Editing a helical minibinder against a TLDc domain-containing protein

This site asks a binder to cover exposed aromatic and aliphatic side chains while also accommodating charged residues and loops rich in glycine and serine. Burying the greasy parts is favorable, but polar groups that lose their water along the way generally need new partners. The target is a TLDc domain-containing protein from placental mammals, and the binder is a 91-residue design with three helices. Nothing here is measured: the structures and the outcomes all come from structure prediction.

Target sequence: MRGLRWRYSRLPSQMEDALCGENGEEEEEDEKNEAASAPVPDPEDPVEPQLTEASQVLGASEIRQLSLHLPPRVTSHPWSLAFGTSRDGFSLQRLYRQMEGCSGPVLLVLRDQEGQMFGAFCSSSLRLSKGFYGTGETFLFSFSPQLKVFKWTGSNSFFVKGDWDSLMMGSGSGQFGLWLDGDLYHGRSHPCATFNNEVLARQEQFYIRELEAWVLS

Starting binder: GLTFRERAEAIAAELSDLFNYELSKARSEEEAEDVLEDYAQMGWEQLAKFLRRHGKDEEDLRIAEEVLGAYLDSIEREAEAKIAELRRAAQ

In silico complex, binder last:
Amino acid sequence: MRGLRWRYSRLPSQMEDALCGENGEEEEEDEKNEAASAPVPDPEDPVEPQLTEASQVLGASEIRQLSLHLPPRVTSHPWSLAFGTSRDGFSLQRLYRQMEGCSGPVLLVLRDQEGQMFGAFCSSSLRLSKGFYGTGETFLFSFSPQLKVFKWTGSNSFFVKGDWDSLMMGSGSGQFGLWLDGDLYHGRSHPCATFNNEVLARQEQFYIRELEAWVLS
Amino acid sequence: GLTFRERAEAIAAELSDLFNYELSKARSEEEAEDVLEDYAQMGWEQLAKFLRRHGKDEEDLRIAEEVLGAYLDSIEREAEAKIAELRRAAQ
Repeated sequence: MRGLRWRYSRLPSQMEDALCGENGEEEEEDEKNEAASAPVPDPEDPVEPQLTEASQVLGASEIRQLSLHLPPRVTSHPWSLAFGTSRDGFSLQRLYRQMEGCSGPVLLVLRDQEGQMFGAFCSSSLRLSKGFYGTGETFLFSFSPQLKVFKWTGSNSFFVKGDWDSLMMGSGSGQFGLWLDGDLYHGRSHPCATFNNEVLARQEQFYIRELEAWVLS
Repeated sequence: GLTFRERAEAIAAELSDLFNYELSKARSEEEAEDVLEDYAQMGWEQLAKFLRRHGKDEEDLRIAEEVLGAYLDSIEREAEAKIAELRRAAQ
């Protein structure tokens, strides 16, 4: 155990890593920020995403509102349903299995038993993980009744963590921005430092009516 | 708002809470050691990212390393206690 302090006790010097700071998304694998800095499409020409099948959660208005907040790298790709509770059942293990081979990005959307719609855009796929992963492209959102987007604050990098029996996004002060139980029925939402979000549902505890994971690659 | 030190400490505190939850589920010395290794690496990664984005000078580097060191000491102590508990239970 003493070896851990020797391996992990030193941090890179700020002066030696000055060039690393040019990547505003924490050196995520965005391969060409400079080359991929193409302008955002003109908002006068509406972009309508194509879904490979009908959503049981989102209507046309919600799809259009969300599409305006998606990063440019996904705007030309159709949304493909990788997992849906109405099709695949209420199982986080099934969600992980259906997400195998997907590289992301993923739009996770749900409707709770009170009719509230909310979720997350994840910069990469939803998977089992030992720690937190993802990039600052990740955001939480809710419709109440207008779309609210809760972007990365820069306070920490606790974007997504996939445990065997739970999936969580955003963390701070011992609370998760969005937490889903392995039964994909129970969930929780709290304000967290990662996104400075509001509670996404009407109350901190919610019960899932329908949940979908869309791959946007 | 919060100072650089306070923000670094908040990151470490969050990881400590998650670490203790995961450590409580360990059923063998090997599992406890795996959790410890994972959270040691995660602590390093998260504080390195934080320092890169928000660190301004050598004082901030020293603060982040101090916070990281205290965090590593804490999770080592907790893991050692858990492993001792597991060894007694195996006898």

Each variant is compared with the template, meaning the best design so far, which at first is the starting binder. All edits are to the binder.

The first variant has glutamine in place of Lys49, a second-helix residue that only grazes the target's Ser157. The edit is predicted to be neutral and is not kept. Glutamine forms a hydrogen bond to Ser157, but the bond may do little more than replace those both groups make with water.

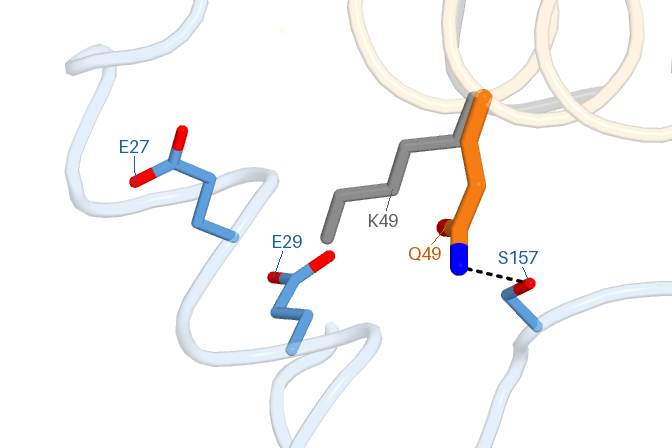
Glutamine in place of Lys49 near the target's Glu27, Glu29 and Ser157, with the old side chain gray, the new one orange and target residues blue. In every panel, a dashed line is a polar contact in that particular model; the description keeps to bonds found in a majority of the models.

Next comes valine in place of Leu15, which rests against the target's Phe158 from the first helix. Predicted affinity is essentially unchanged, so leucine stays. Valine still reaches Phe158, suggesting that a smaller hydrophobic group suffices. The binder's Tyr39 also gains a hydrogen bond to the target's Lys161, without evident benefit.

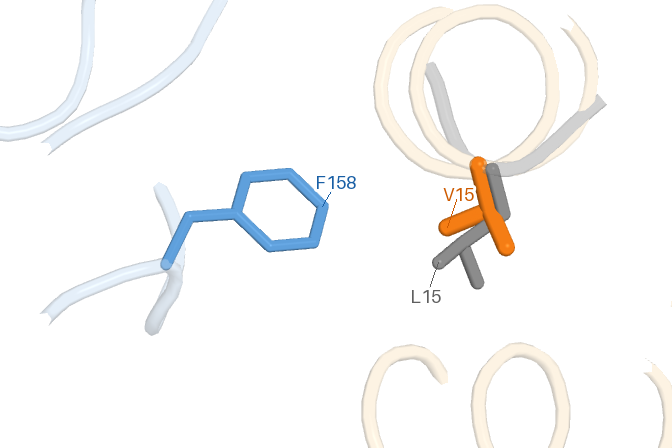
Valine in place of Leu15, shown with the target's Phe158.

Another variant puts tyrosine in place of both Leu18 and Leu61. In the first helix, Leu18 touches the target's Phe132 and Phe176; in the third, Leu61 touches the target's Leu11 and Ser13. Predicted binding is weaker, and the pair is dropped. The model finds no reliable placement for the binder. Either ring might crowd its surroundings, but this variant cannot say which.

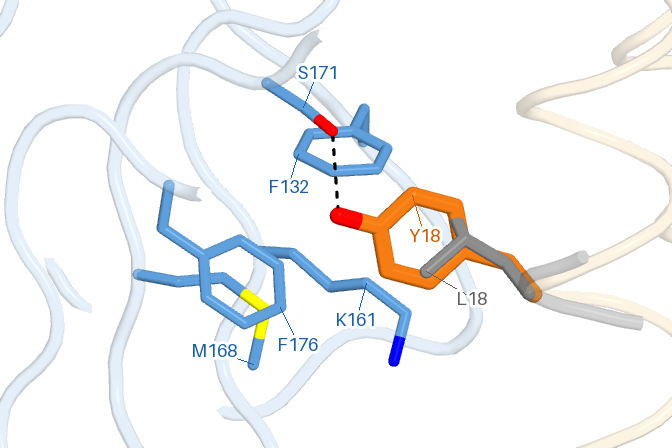
Tyrosine in place of Leu18, with the target's Phe132, Lys161, Ser171 and Phe176.

Asparagine then goes in place of both Gln41, which lies against the target's Tyr8 from the second helix, and Gly55, a loop residue with no consistent target contact. The variant comes out level in the prediction and is set aside. Asn41 still meets Tyr8, and Asn55 hydrogen-bonds to the target's Gln14, while the binder's Glu76 loses touch with the target's Met1. These changes may cancel, or each may matter little.

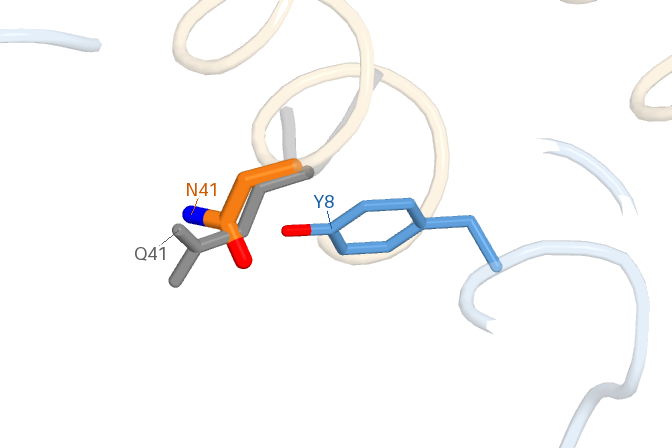
Asparagine in place of Gln41, beside the target's Tyr8.

The next variant has isoleucine in place of both Glu14 and Met42. From the first helix, Glu14 contacts the target's Phe158, Ser171 and Gly172, and hydrogen-bonds to Ser171 and the backbone of Gly174. Met42, in the second helix, covers the target's Gly131. This is a poorer predicted binder and is discarded. Its position on the target is too uncertain to read contacts from. Isoleucine cannot make glutamate's hydrogen bonds and is shaped differently from methionine, so either edit could contribute.

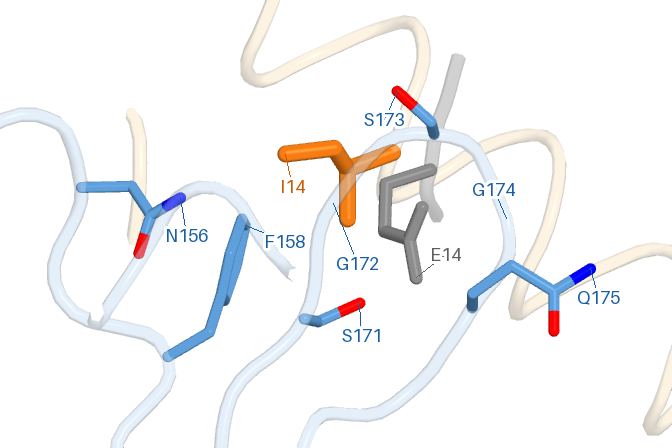
Isoleucine in place of Glu14, with the target's Phe158 and the loop from Ser171 to Gln175.

In the third helix, threonine goes in place of Asp73, which forms a salt bridge with the target's Arg5. Predicted binding holds steady, and the template stands. Threonine hardly reaches Arg5, so the salt bridge seems to be worth little, as is common for charge pairs exposed to water.

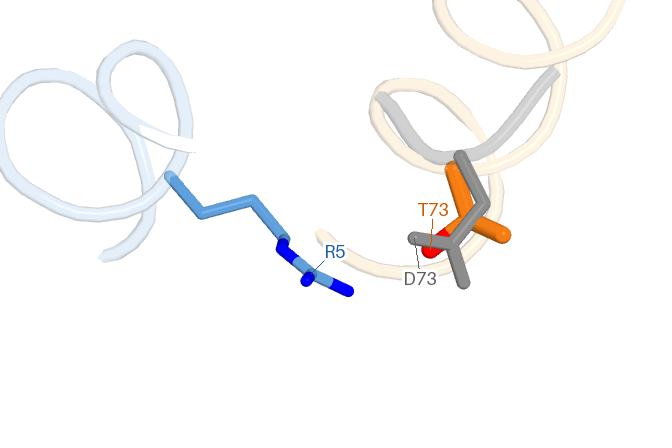
Threonine in place of Asp73, next to the target's Arg5.

Glycine in place of Gln41 removes the side chain that lies on the target's Tyr8. Predicted affinity decreases, so glutamine remains. No dependable bound structure emerges. Since the variant with asparagine here is tolerated, the likely problem is lost cover for the ring, glycine's tendency to loosen a helix, or both.

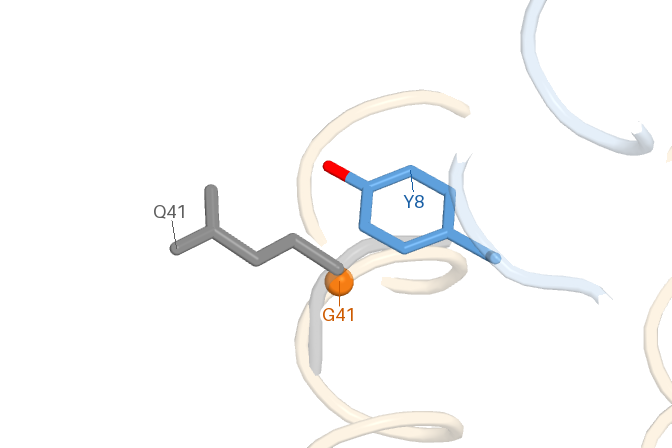
Glycine in place of Gln41, shown with the target's Tyr8.

Isoleucine in place of Glu14 now appears alone, replacing the residue that hydrogen-bonds to the target's Ser171 and Gly174. The edit is predicted to be deleterious and is rejected. Isoleucine keeps the contacts with the target's Phe158, Ser171 and Gly172 but makes no hydrogen bonds, and a new bond from the binder's Trp44 to the backbone of the target's Tyr8 does not compensate. The loop apparently needs a polar partner. This edit could also account for the earlier loss alongside isoleucine at position 42.

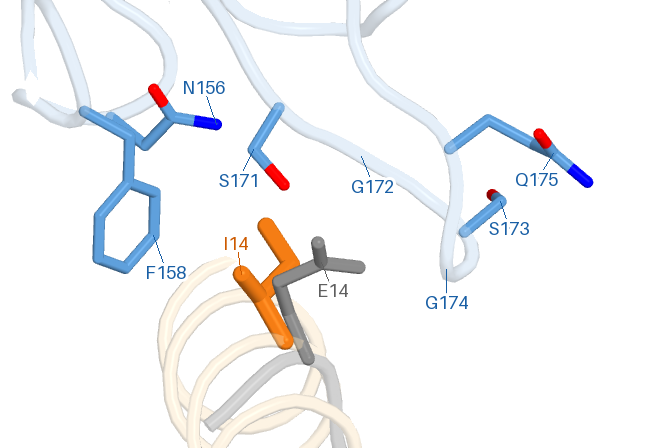
Isoleucine in place of Glu14, among the target's Phe158, Ser171, Gly172 and Gly174.

The following variant puts asparagine in place of both Glu14, the partner of that target loop, and Gln46. From the second helix, Gln46 touches the target's Ser157 and Phe158 and hydrogen-bonds to the Ser157 backbone. The variant comes out far behind in the prediction, and the template is unchanged. The model cannot settle on a binding arrangement. Both side chains become shorter, so one may fall short of its partner, but the effects cannot be separated here.

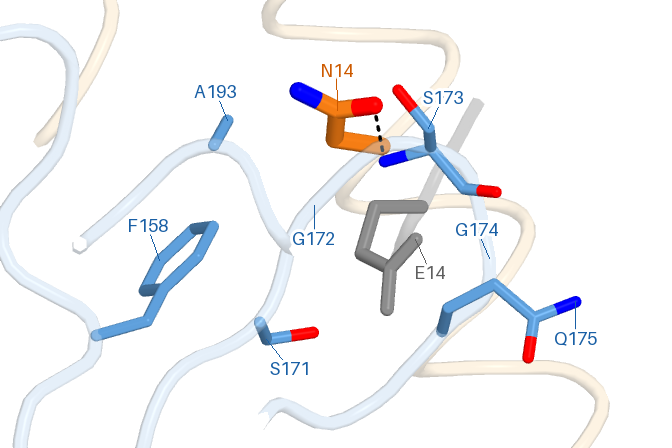
Asparagine in place of Glu14, with the target's Phe158 and residues Ser171 through Gln175.

Then comes tryptophan in place of Arg53, together with isoleucine in place of Leu68. Arg53, in the second helix, lies on the target's Trp152 and hydrogen-bonds to Ser157; Leu68, in the third, contacts the target's Ser9 and Leu11. Predicted binding is weaker, and neither edit is kept. Trp53 touches the target's Trp152 and Glu31 but lacks the hydrogen bond, Ile68 loses the target's Leu11, and the binder's Glu76 leaves the target's Met1. Poorer fit at either edited position could be responsible.

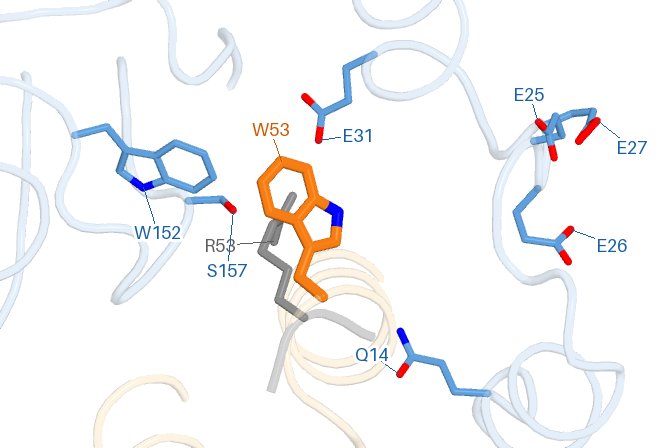
Tryptophan in place of Arg53, with target residues including Glu31, Trp152 and Ser157.

Tyrosine in place of Leu18, the neighbor of the target's Phe132 and Phe176, is next tried alone. It is predicted to be neutral, and leucine is retained. Tyrosine keeps both ring contacts, reaches the target's Lys161 and hydrogen-bonds to Ser171. Evidently there is room for it, so the earlier double-tyrosine loss more likely stems from position 61 or from the combination.

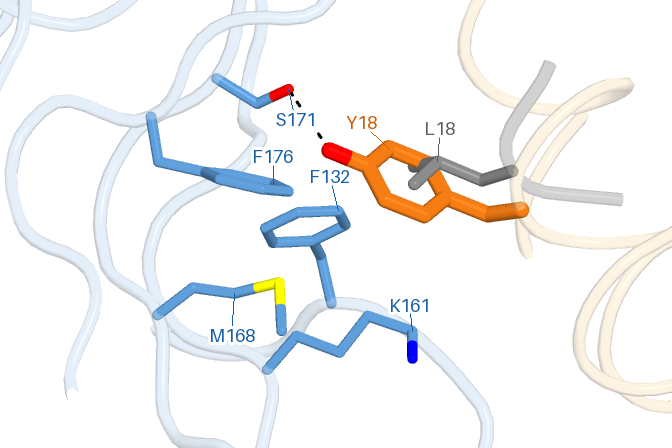
Tyrosine in place of Leu18, amid the target's Phe132, Lys161, Met168, Ser171 and Phe176.

Asparagine in place of Asp38 alters a second-helix residue that sits against the target's Lys130. Predicted affinity increases, and this variant becomes the template. Asn38 keeps the contact and adds a hydrogen bond to the Lys130 backbone. Aspartate might look like the natural match for lysine, but it makes no salt bridge in the model. An amide can donate to a backbone carbonyl, which a carboxylate cannot, and that plausibly explains the gain.

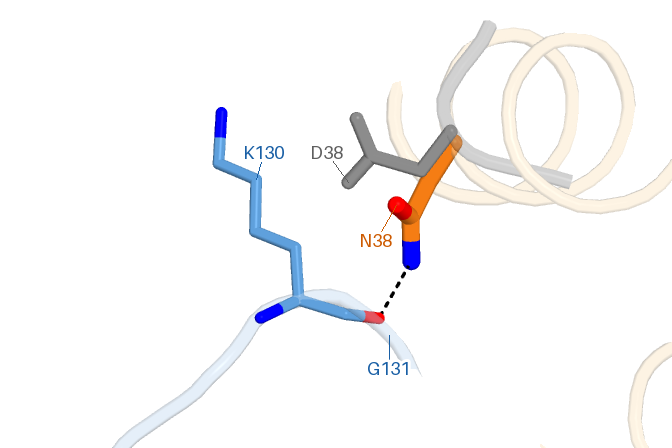
Asparagine in place of Asp38, beside the target's Lys130 and Gly131.

On this template, alanine goes in place of Arg52 and arginine in place of Glu78. Arg52, in the second helix, only brushes the target's Gln14, and Glu78, in the third, has no persistent target contact. The variant comes out ahead in the prediction, and both edits are carried forward. Ala52 scarcely touches the target's Met15, Arg78 finds no partner, and the binder's Ile11 loses contact with the target's Phe158. The contacts do not explain the gain, and neither edit can be credited alone.

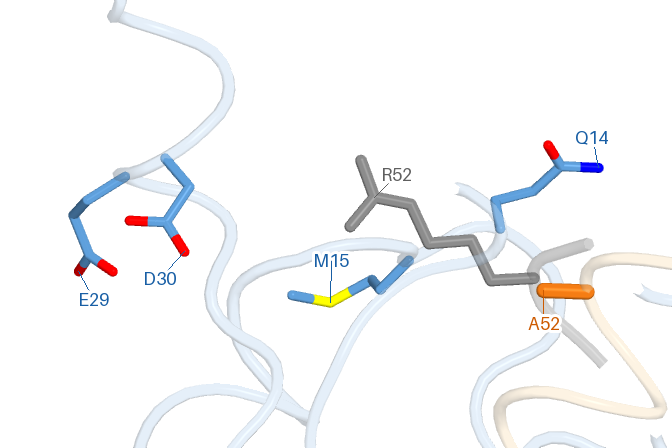
Alanine in place of Arg52, near the target's Gln14, Met15, Glu29 and Asp30.

Methionine is tried in place of Arg53, which in the current template contacts the target's Trp152 and Gly154. The result is neither a better nor a poorer predicted binder, so arginine stays. Methionine still lies on Trp152, although the binder's Gln46 loses its hydrogen bond to the target's Ser157 backbone. A long, flexible side chain seems adequate here even without a charge.

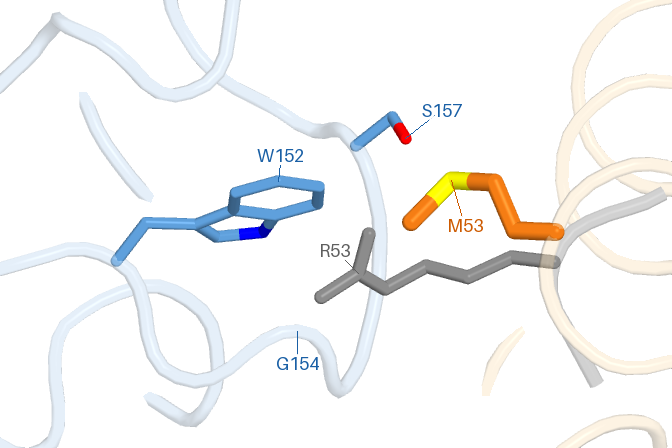
Methionine in place of Arg53, with the target's Trp152, Gly154 and Ser157.

Asparagine in place of Glu14 is then made alone. In this template, glutamate touches the target's Phe158, Ser171 and Gly172 and hydrogen-bonds to Ser171 and the backbone of Ser173 and Gly174. Predicted binding is much stronger, and the edit joins the template. Asparagine preserves these interactions and adds a hydrogen bond to the Gly172 backbone. The binder's Asp17 and Leu18 now reach the target's Gly174, and its Ile11 regains the target's Phe158. A short, neutral amide that both donates and accepts probably lets the helix settle closer to the loop. This casts suspicion on asparagine at position 46 in the earlier pairing, though the templates differ and that edit is never isolated.

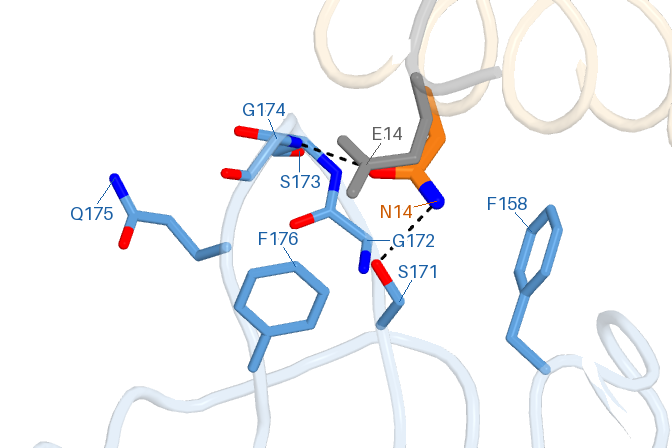
Asparagine in place of Glu14, with the target's Phe158 and the stretch from Ser171 to Phe176.

That variant is the best overall, a far better predicted binder than the start, with a confidently modelled interface. It carries asparagine in place of Glu14 and Asp38, alanine in place of Arg52, and arginine in place of Glu78.

Final binder: GLTFRERAEAIAANLSDLFNYELSKARSEEEAEDVLENYAQMGWEQLAKFLARHGKDEEDLRIAEEVLGAYLDSIERRAEAKIAELRRAAQ

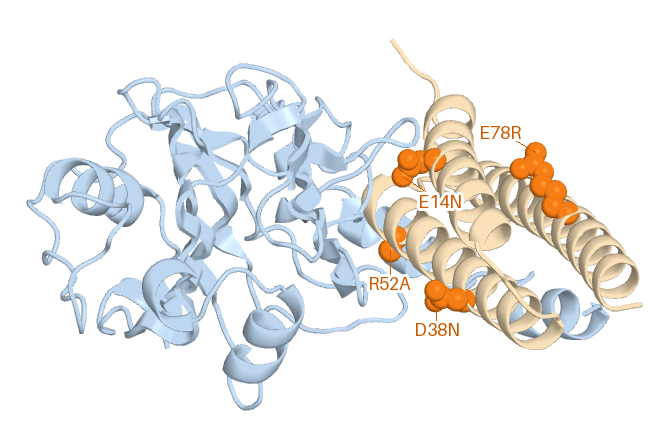
The final complex, with the target pale blue, the binder pale orange and side chains that differ from the start as orange spheres.

Above all, the predictions favor small neutral amides facing the target's loop backbone: binder Asn14 against Ser171 through Gly174, and binder Asn38 against Lys130. They also favor keeping the target's aromatics covered, with a hydrophobic residue at binder position 15 for Phe158, leucine or tyrosine at 18 for Phe132 and Phe176, an amide at 41 for Tyr8, and a long side chain at 53 for Trp152. The binder's Trp44, Glu37 and Glu65 engage the target's N-terminal stretch in the model but are untested.

The predictions argue against isoleucine at binder position 14 and glycine at 41. Less certainly, since these edits come only in pairs, they favor leaving the binder's Gln46, Leu61 and Leu68 alone. The salt bridge at binder position 73 and added hydrogen bonds at 49 and 55 appear to count for little.